# Swapping side chains on a nanobody against a DUF2493 protein

The target is the DUF2493 domain-containing protein from Chloracidobacterium sp.: MKMMISGSRTIDSYELLDTAVTESGWEPTEILSGGASGVDTLAEQYAEQHGLPVTVFRPNWALHKRGAGHRRNEEMVIACDVLVALWDGNSRGTAQAVEFARRQGKDVYVKVARP

The starting nanobody, numbered sequentially rather than by an antibody scheme, is: EVQLVESGGGLVQAGGSLRLSCVASGITSLSPIAAWYRQPPGNERDWVATIISDMTYYADSVKGRFTVSRDNAKNTLYLQMNSLEPEDTATYYCWDILLGIWGQGTLVTVSS

Folding the sequences together gives this model.
Amino acid sequence: MKMMISGSRTIDSYELLDTAVTESGWEPTEILSGGASGVDTLAEQYAEQHGLPVTVFRPNWALHKRGAGHRRNEEMVIACDVLVALWDGNSRGTAQAVEFARRQGKDVYVKVARP
Amino acid sequence: EVQLVESGGGLVQAGGSLRLSCVASGITSLSPIAAWYRQPPGNERDWVATIISDMTYYADSVKGRFTVSRDNAKNTLYLQMNSLEPEDTATYYCWDILLGIWGQGTLVTVSS
């Protein structure tokens, strides 16, 4: 089971991420990370601590310029089986990824972490 | 010009119900990602509810009492508010997350 873990850049709690994965009820066998700061870094730490392989999806800035992060997130959604999102209630990028995952028929768990 | 207009606010007795509407103009449809916020008198604007495509999320203080929904044919976002309490008194705003625009707000007053 390939789990995409994504979230707002303002979230920096590993404990919150660990709780979100547990609450999802899914047992990941691989983690997909966007390679950015924040939740992406915590997702890579989660994979390391649990002995899981991680695949890092980096934006193609040369090809997509400003839209590279959005395109990278779409690639991750297509590749994943499930999405766990840590969302501050405000981040557009996280909300867009969640919306796209639902349109692709993926199961999504959102942990809302209000400031 | 793109505009969001809230309506349906007013004075209601505690325990009552109201349905707020948010209509978008200047565009063909609201974004699939929209939210309701509220600002109690003298306080900051607080998150109330969000709709993302077919998924809904609620603040703990309103869960089970409020329902967010969307009617795409009418280009309208709704907030159904049941079992209203005096602490629900606030100006309610709709927020289109993708467009980054707010409505002007509609005042809800809940009396004891």

Every structure and binding outcome here is computed, and none is measured.

## Trial 1: I33V/I52S

Q: How is predicted binding affected by I33V/I52S?

A: Negatively. The swaps shorten binder Ile33 in CDR1 and replace Ile52 in CDR2 with a small, polar serine. Neither the starting design nor the variant settles into a reliable pose, so contacts cannot explain the decline. The starting design remains the parent, the best design so far, on which the next trial builds.

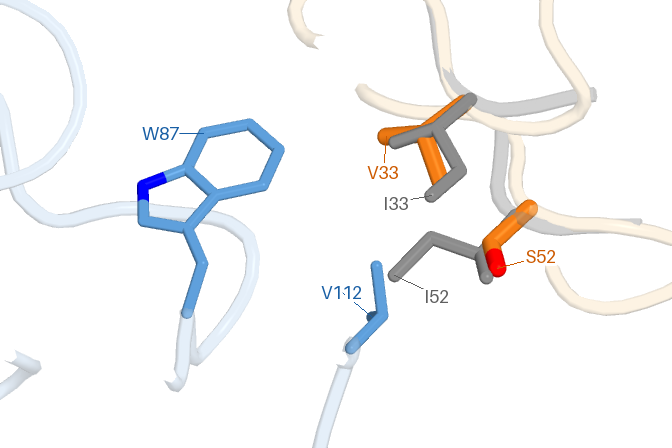
I33V/I52S near target Trp87 and Val112, with the old binder laid onto the new pose; old side chains are gray, new ones orange and target residues blue. Only one of the repeated predictions is pictured each time, with dashes for its possible hydrogen bonds; some don't hold up in repeat predictions, and the text doesn't count them.

## Trial 2: W95T

Q: Does the W95T variant enhance predicted binding to the target?

A: Yes, it does. With threonine in place of the bulky Trp95 in CDR3, the binder takes up a credible pose. Its Thr95 makes no consistent contact with the target, so the benefit is probably indirect, perhaps through the way the loop sits. W95T is carried forward.

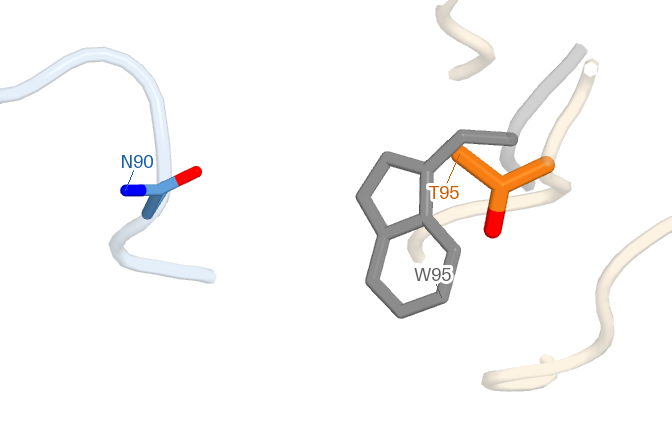
W95T, shown with target Asn90.

## Trial 3: M55L/G100D

Q: True or false: relative to the parent, M55L/G100D is predicted to favor binding.

A: True. In CDR2, binder Leu55 rests against target Arg102, as methionine does in the parent. In CDR3, Gly100 has no lasting contact, whereas Asp100 just reaches target Arg92. An acidic group near an arginine is a plausible help, but the two swaps arrive together and neither can claim the gain. Both are kept.

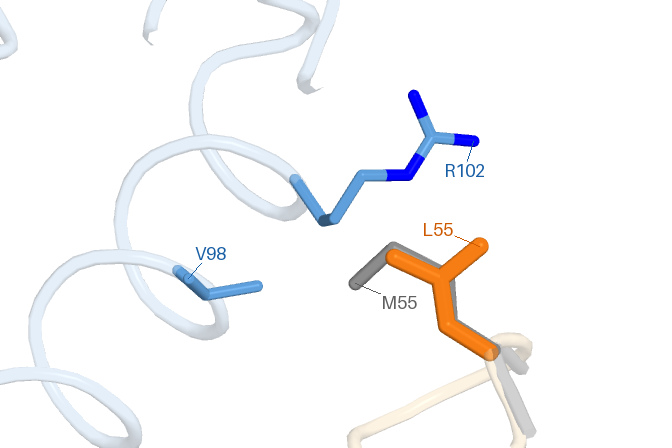
M55L, shown with target Val98 and Arg102.

## Trial 4: I33K/Y57P

Q: Is I33K/Y57P favorable or unfavorable for modelled binding?

A: Strongly unfavorable. In the parent, binder Ile33 lies against Ala95, Gln96 and Glu99 on a target helix, while binder Tyr57 covers the target's strand residues Trp87, Val110 and Val112. The variant has no dependable pose. Lysine may bring a charge into a close-packed spot, and proline both removes a ring and constrains the backbone. Either could be responsible, and the parent stays.

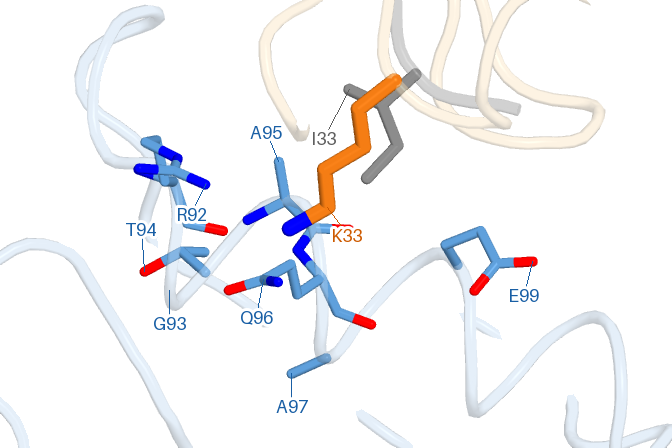
I33K, with the variant laid onto the parent's pose beside target Ala95, Gln96 and Glu99.

## Trial 5: I52F

Q: Does I52F strengthen or weaken the predicted complex?

A: It weakens it greatly. Binder Ile52 nestles against target Ala95, Val98 and Glu99, and with phenylalanine there the binder can no longer be placed with confidence. Both side chains are hydrophobic, which suggests that the trouble is the ring's size or shape in these surroundings. The parent keeps Ile52.

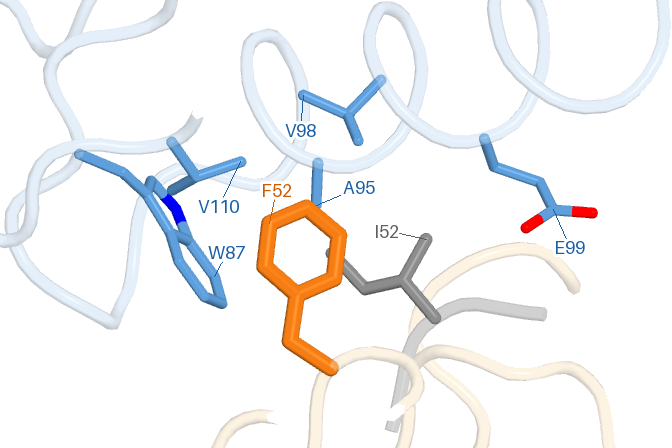
I52F among target Trp87, Ala95, Val98, Glu99 and Val110.

## Trial 6: I52V/L55I

Q: How does I52V/L55I affect computed binding?

A: Very negatively. The parent sets Ile52 against target Ala95, Val98 and Glu99, and Leu55 against target Arg102, but the variant finds no convincing pose. The swaps look conservative, yet valine has less reach and isoleucine branches closer to the backbone than leucine. Either might loosen the fit of CDR2. Neither is kept.

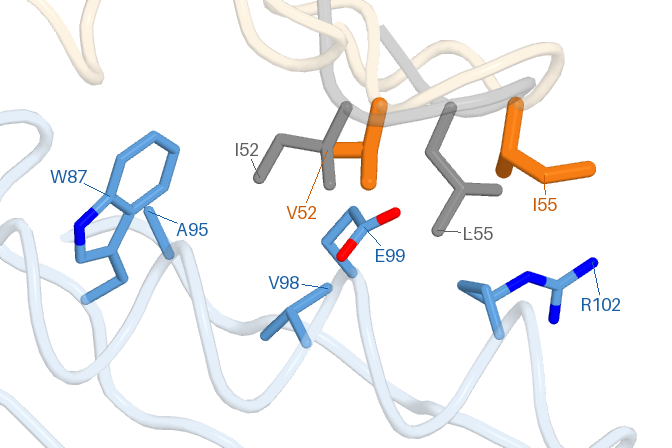
I52V/L55I with target Trp87, Ala95, Val98, Glu99 and Arg102.

## Trial 7: L55F/D100E

Q: Is the L55F/D100E variant expected to enhance binding?

A: No, predicted binding is essentially unaltered. Binder Phe55 takes over leucine's contact with target Arg102. The longer Glu100 forms a salt bridge with target Arg92, which Asp100 only grazes. Hydrogen bonds also appear from binder Trp47 to the backbone of target Gly89, and from binder Tyr57 to target Arg102.

However, binder Asp54 loses its salt bridge to target Arg102, and the backbone of binder Leu98 loses its hydrogen bond to target Arg92. Gains and losses seem to cancel, and the parent stands.

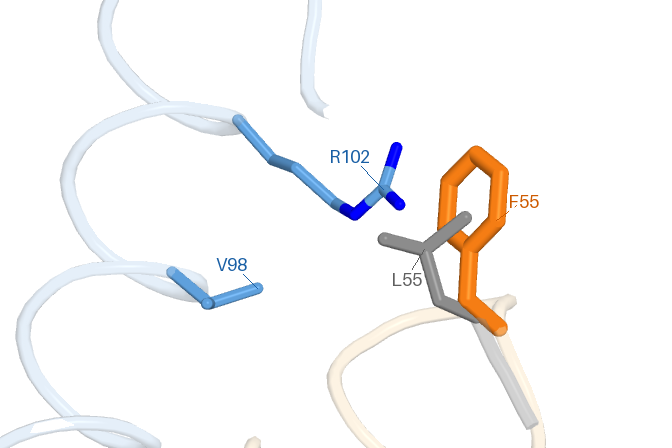
L55F beside target Val98 and Arg102.

## Trial 8: A34T/I97T

Q: True or false: A34T/I97T improves on the parent's predicted binding.

A: True. Binder position 34 has no persistent target contact as either alanine or threonine. In CDR3, Thr97 leans on target Arg92 as Ile97 does, but without the backbone hydrogen bond. These contacts do not explain the improvement. Both swaps pass into the new parent.

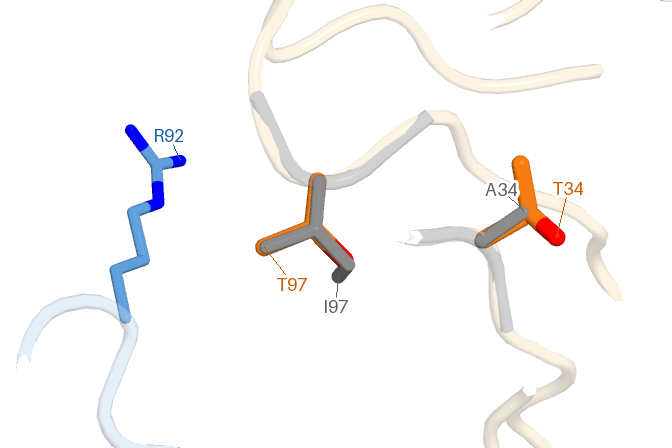
A34T/I97T, shown with target Arg92.

## Trial 9: I52F

Q: On this parent, is I52F favorable or unfavorable for predicted binding?

A: Unfavorable, by a wide margin. Binder Ile52 now touches target Trp87 as well as Ala95, Val98 and Glu99, and phenylalanine again leaves the pose uncertain. The new threonines apparently do not help the ring fit. The swap is dropped.

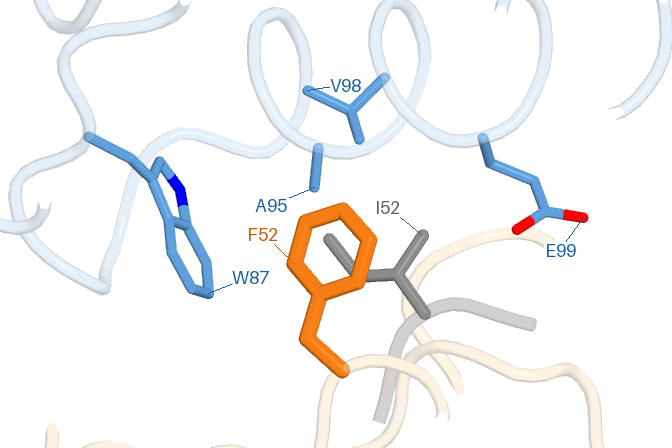
I52F with target Trp87, Ala95, Val98 and Glu99.

## Trial 10: I52W/D100Q

Q: Does I52W/D100Q strengthen or weaken the modelled complex?

A: It weakens it severely, and no reliable pose remains. Tryptophan may be too large for the place that binder Ile52 occupies between target Trp87 and the helix. Meanwhile, neutral glutamine cannot reproduce the salt bridge that binder Asp100 makes with target Arg92 in this parent. The two effects cannot be separated, and both swaps are discarded.

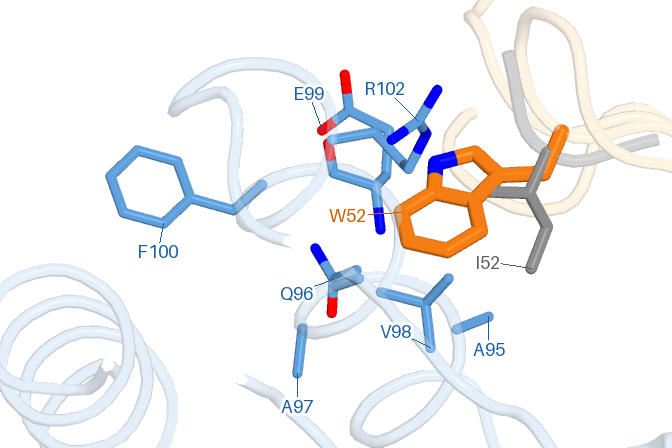
I52W, with the variant laid onto the parent's pose near target Ala95, Val98, Glu99 and Arg102.

## Trial 11: S53R/L98F

Q: How is expected binding affected by S53R/L98F?

A: Very negatively. In the parent, binder Ser53 brushes target Glu99, and binder Leu98 sits against target Gln96. Arginine might seem a natural partner for that glutamate, but the variant has no well-defined pose. Repulsion from nearby target Arg102 or crowding by either larger side chain could be the cause. The parent is unchanged.

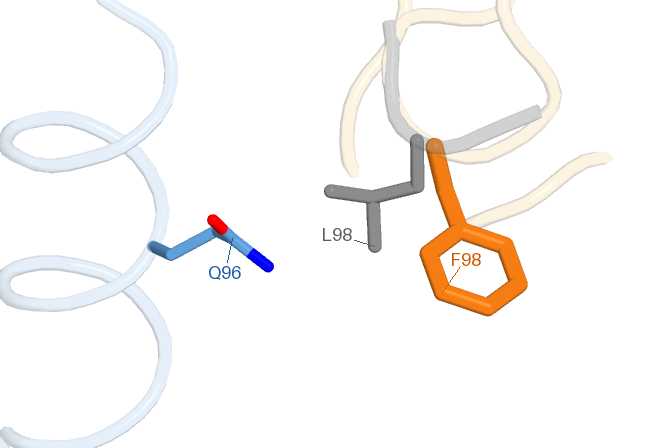
L98F, with the variant laid onto the parent's pose beside target Gln96.

## Trial 12: P32N/S53V

Q: Does the P32N/S53V variant enhance computed binding?

A: Yes, it enhances it. Binder Pro32 simply rests on target Glu99, while Asn32 keeps that contact and adds a hydrogen bond, which proline cannot donate. Binder Val53 turns serine's glancing touch into packing against target Glu99 and Arg102, plausibly along the carbon stems of those charged side chains. Either swap may contribute, and both are carried forward.

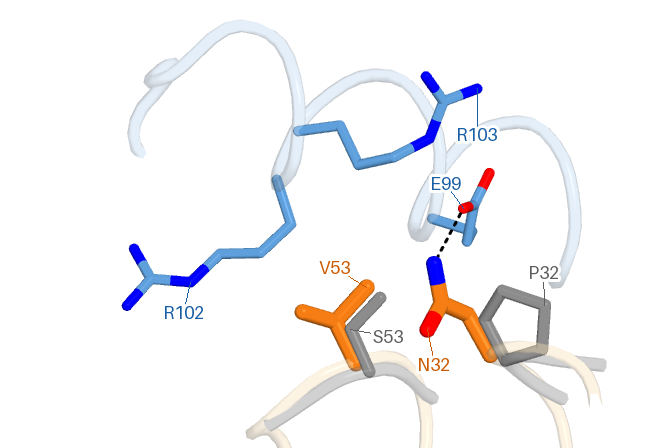
P32N/S53V with target Glu99, Arg102 and Arg103.

## Trial 13: I52F

Q: True or false: with Asn32 and Val53 in the binder, I52F is predicted to favor binding.

A: False; it is predicted to disfavor binding heavily. The parent's Ile52 meets target Ala95, Val98 and Glu99, whereas the variant once more lacks a trustworthy pose. Added contacts next door seem insufficient to accommodate the ring, so the parent stays.

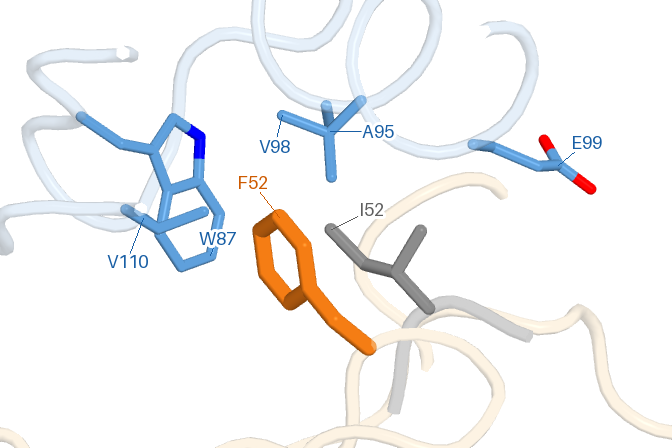
I52F, shown with target Trp87, Ala95, Val98, Glu99 and Val110.

## Trial 14: I33L/I52F/Y57L

Q: Is I33L/I52F/Y57L favorable or unfavorable for predicted binding?

A: Favorable. Binder Phe52 keeps isoleucine's contacts with target Ala95, Val98 and Glu99 and also reaches Trp87. Binder Leu33 preserves the packing on target Ala95, Gln96 and Glu99. Binder Leu57 touches only target Val110, giving up tyrosine's contacts with Trp87 and Val112.

Elsewhere, binder Val53 now meets target Arg103, and binder Tyr37 moves its hydrogen bond from target Asn90 to the backbone of Gly89. Binder Asn32 loses its hydrogen bond to target Glu99.

Since I52F alone does so poorly on this same parent, its effect depends on one or both companion swaps. A reasonable inference is that the smaller Leu57 frees room near target Trp87, though the reshaped Leu33 may matter too. All three are kept.

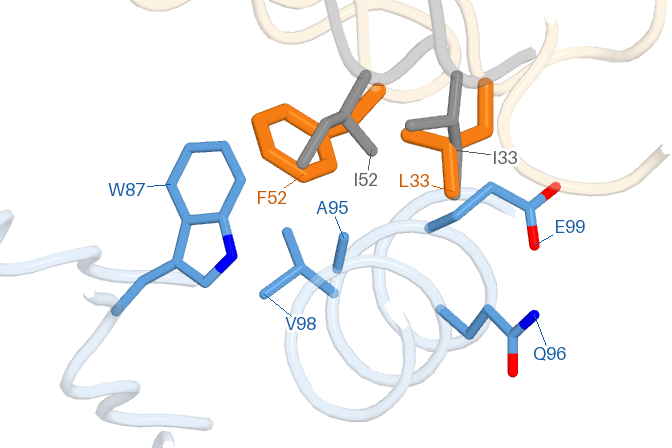
I33L and I52F with target Trp87, Ala95, Gln96, Val98 and Glu99.

## Trial 15: T50W/T97W/D100W

Q: Does T50W/T97W/D100W strengthen or weaken the computed complex?

A: It weakens it sharply, despite some new contacts. Binder Trp50 presses on target Trp87, which Thr50 hardly reaches. Binder Trp97 keeps threonine's contact with target Arg92 and adds a backbone hydrogen bond, and binder Leu55 picks up target Val108.

But binder Trp100 only skims target Arg92, and the aspartate's salt bridge is gone. In the binder's framework, Tyr37 loses its hydrogen bond to target Gly89, and Trp47 parts from target Trp87 and Gly89. The added bulk may displace better interactions than it creates. The parent is retained.

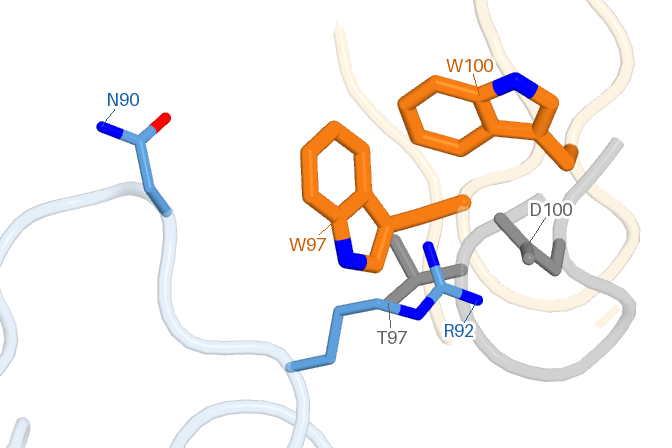
T97W and D100W beside target Asn90 and Arg92.

## Trial 16: F52M/D100W

Q: How is predicted binding affected by F52M/D100W?

A: Negatively, and by a lot. Binder Met52 still meets target Val98 and Glu99 but lacks the ring's contacts with Trp87 and Ala95. Its neighbor Val53 comes away from target Glu99, Arg102 and Arg103. Binder Trp100 lies against target Arg92 but cannot pair with its charge as Asp100 does. Looser CDR2 packing and the missing salt bridge may both count. Neither swap is kept.

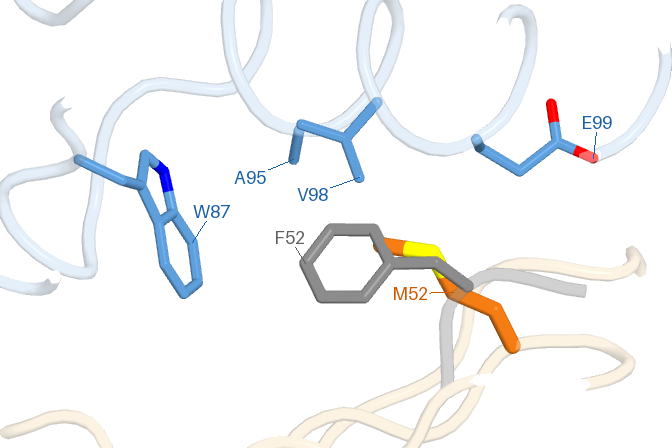
F52M among target Trp87, Ala95, Val98 and Glu99.

## The resulting design: P32N/I33L/A34T/I52F/S53V/M55L/Y57L/W95T/I97T/G100D

The best design overall comes from trial 14. It has a confidently modelled interface and is predicted to bind far better than the starting nanobody.

Its sequence is: EVQLVESGGGLVQAGGSLRLSCVASGITSLSNLTAWYRQPPGNERDWVATIFVDLTLYADSVKGRFTVSRDNAKNTLYLQMNSLEPEDTATYYCTDTLLDIWGQGTLVTVSS

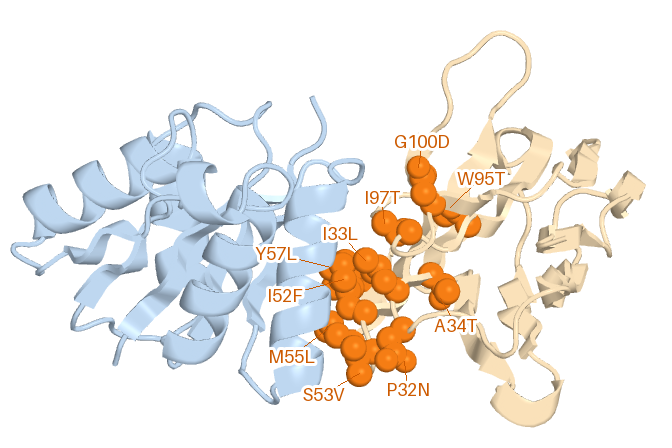
The whole final complex, with the target pale blue, the binder pale orange and side chains that differ from the start as orange spheres.

## What does this target want from a binder?

The predictions favor closely fitted hydrophobic side chains across the target's helix and neighboring strands. Binder Phe52 spans target Trp87, Ala95, Val98 and Glu99. Around it, binder Asn32, Leu33, Val53, Leu55 and Leu98 line the helix, and Leu57 meets target Val110. Phenylalanine at binder position 52 is favored only in the design that also carries Leu33 and Leu57; beside Ile33 and Tyr57, isoleucine does far better.

The favored design also answers the target's arginines with acids: binder Asp100 pairs with target Arg92, Asp54 with target Arg102, and Asp46 with target Arg114. The binder's framework adds aromatic Trp47 against target Trp87, Gly89 and Val112, and a hydrogen bond from Tyr37 to the target backbone. Of these binder positions, only 100 is tested by a swap. At binder position 95, threonine is preferred to tryptophan even without a steady contact.

The predictions argue against enlarging binder position 52 on its own. They also disfavor the combinations that shrink it, put positive charge at 33 or 53, place proline at 57, or trade the acid at 100 for glutamine or tryptophan, although no trial isolates those swaps. Above all, they favor choosing neighboring side chains together, since a residue that fits poorly in one setting can fit well in another.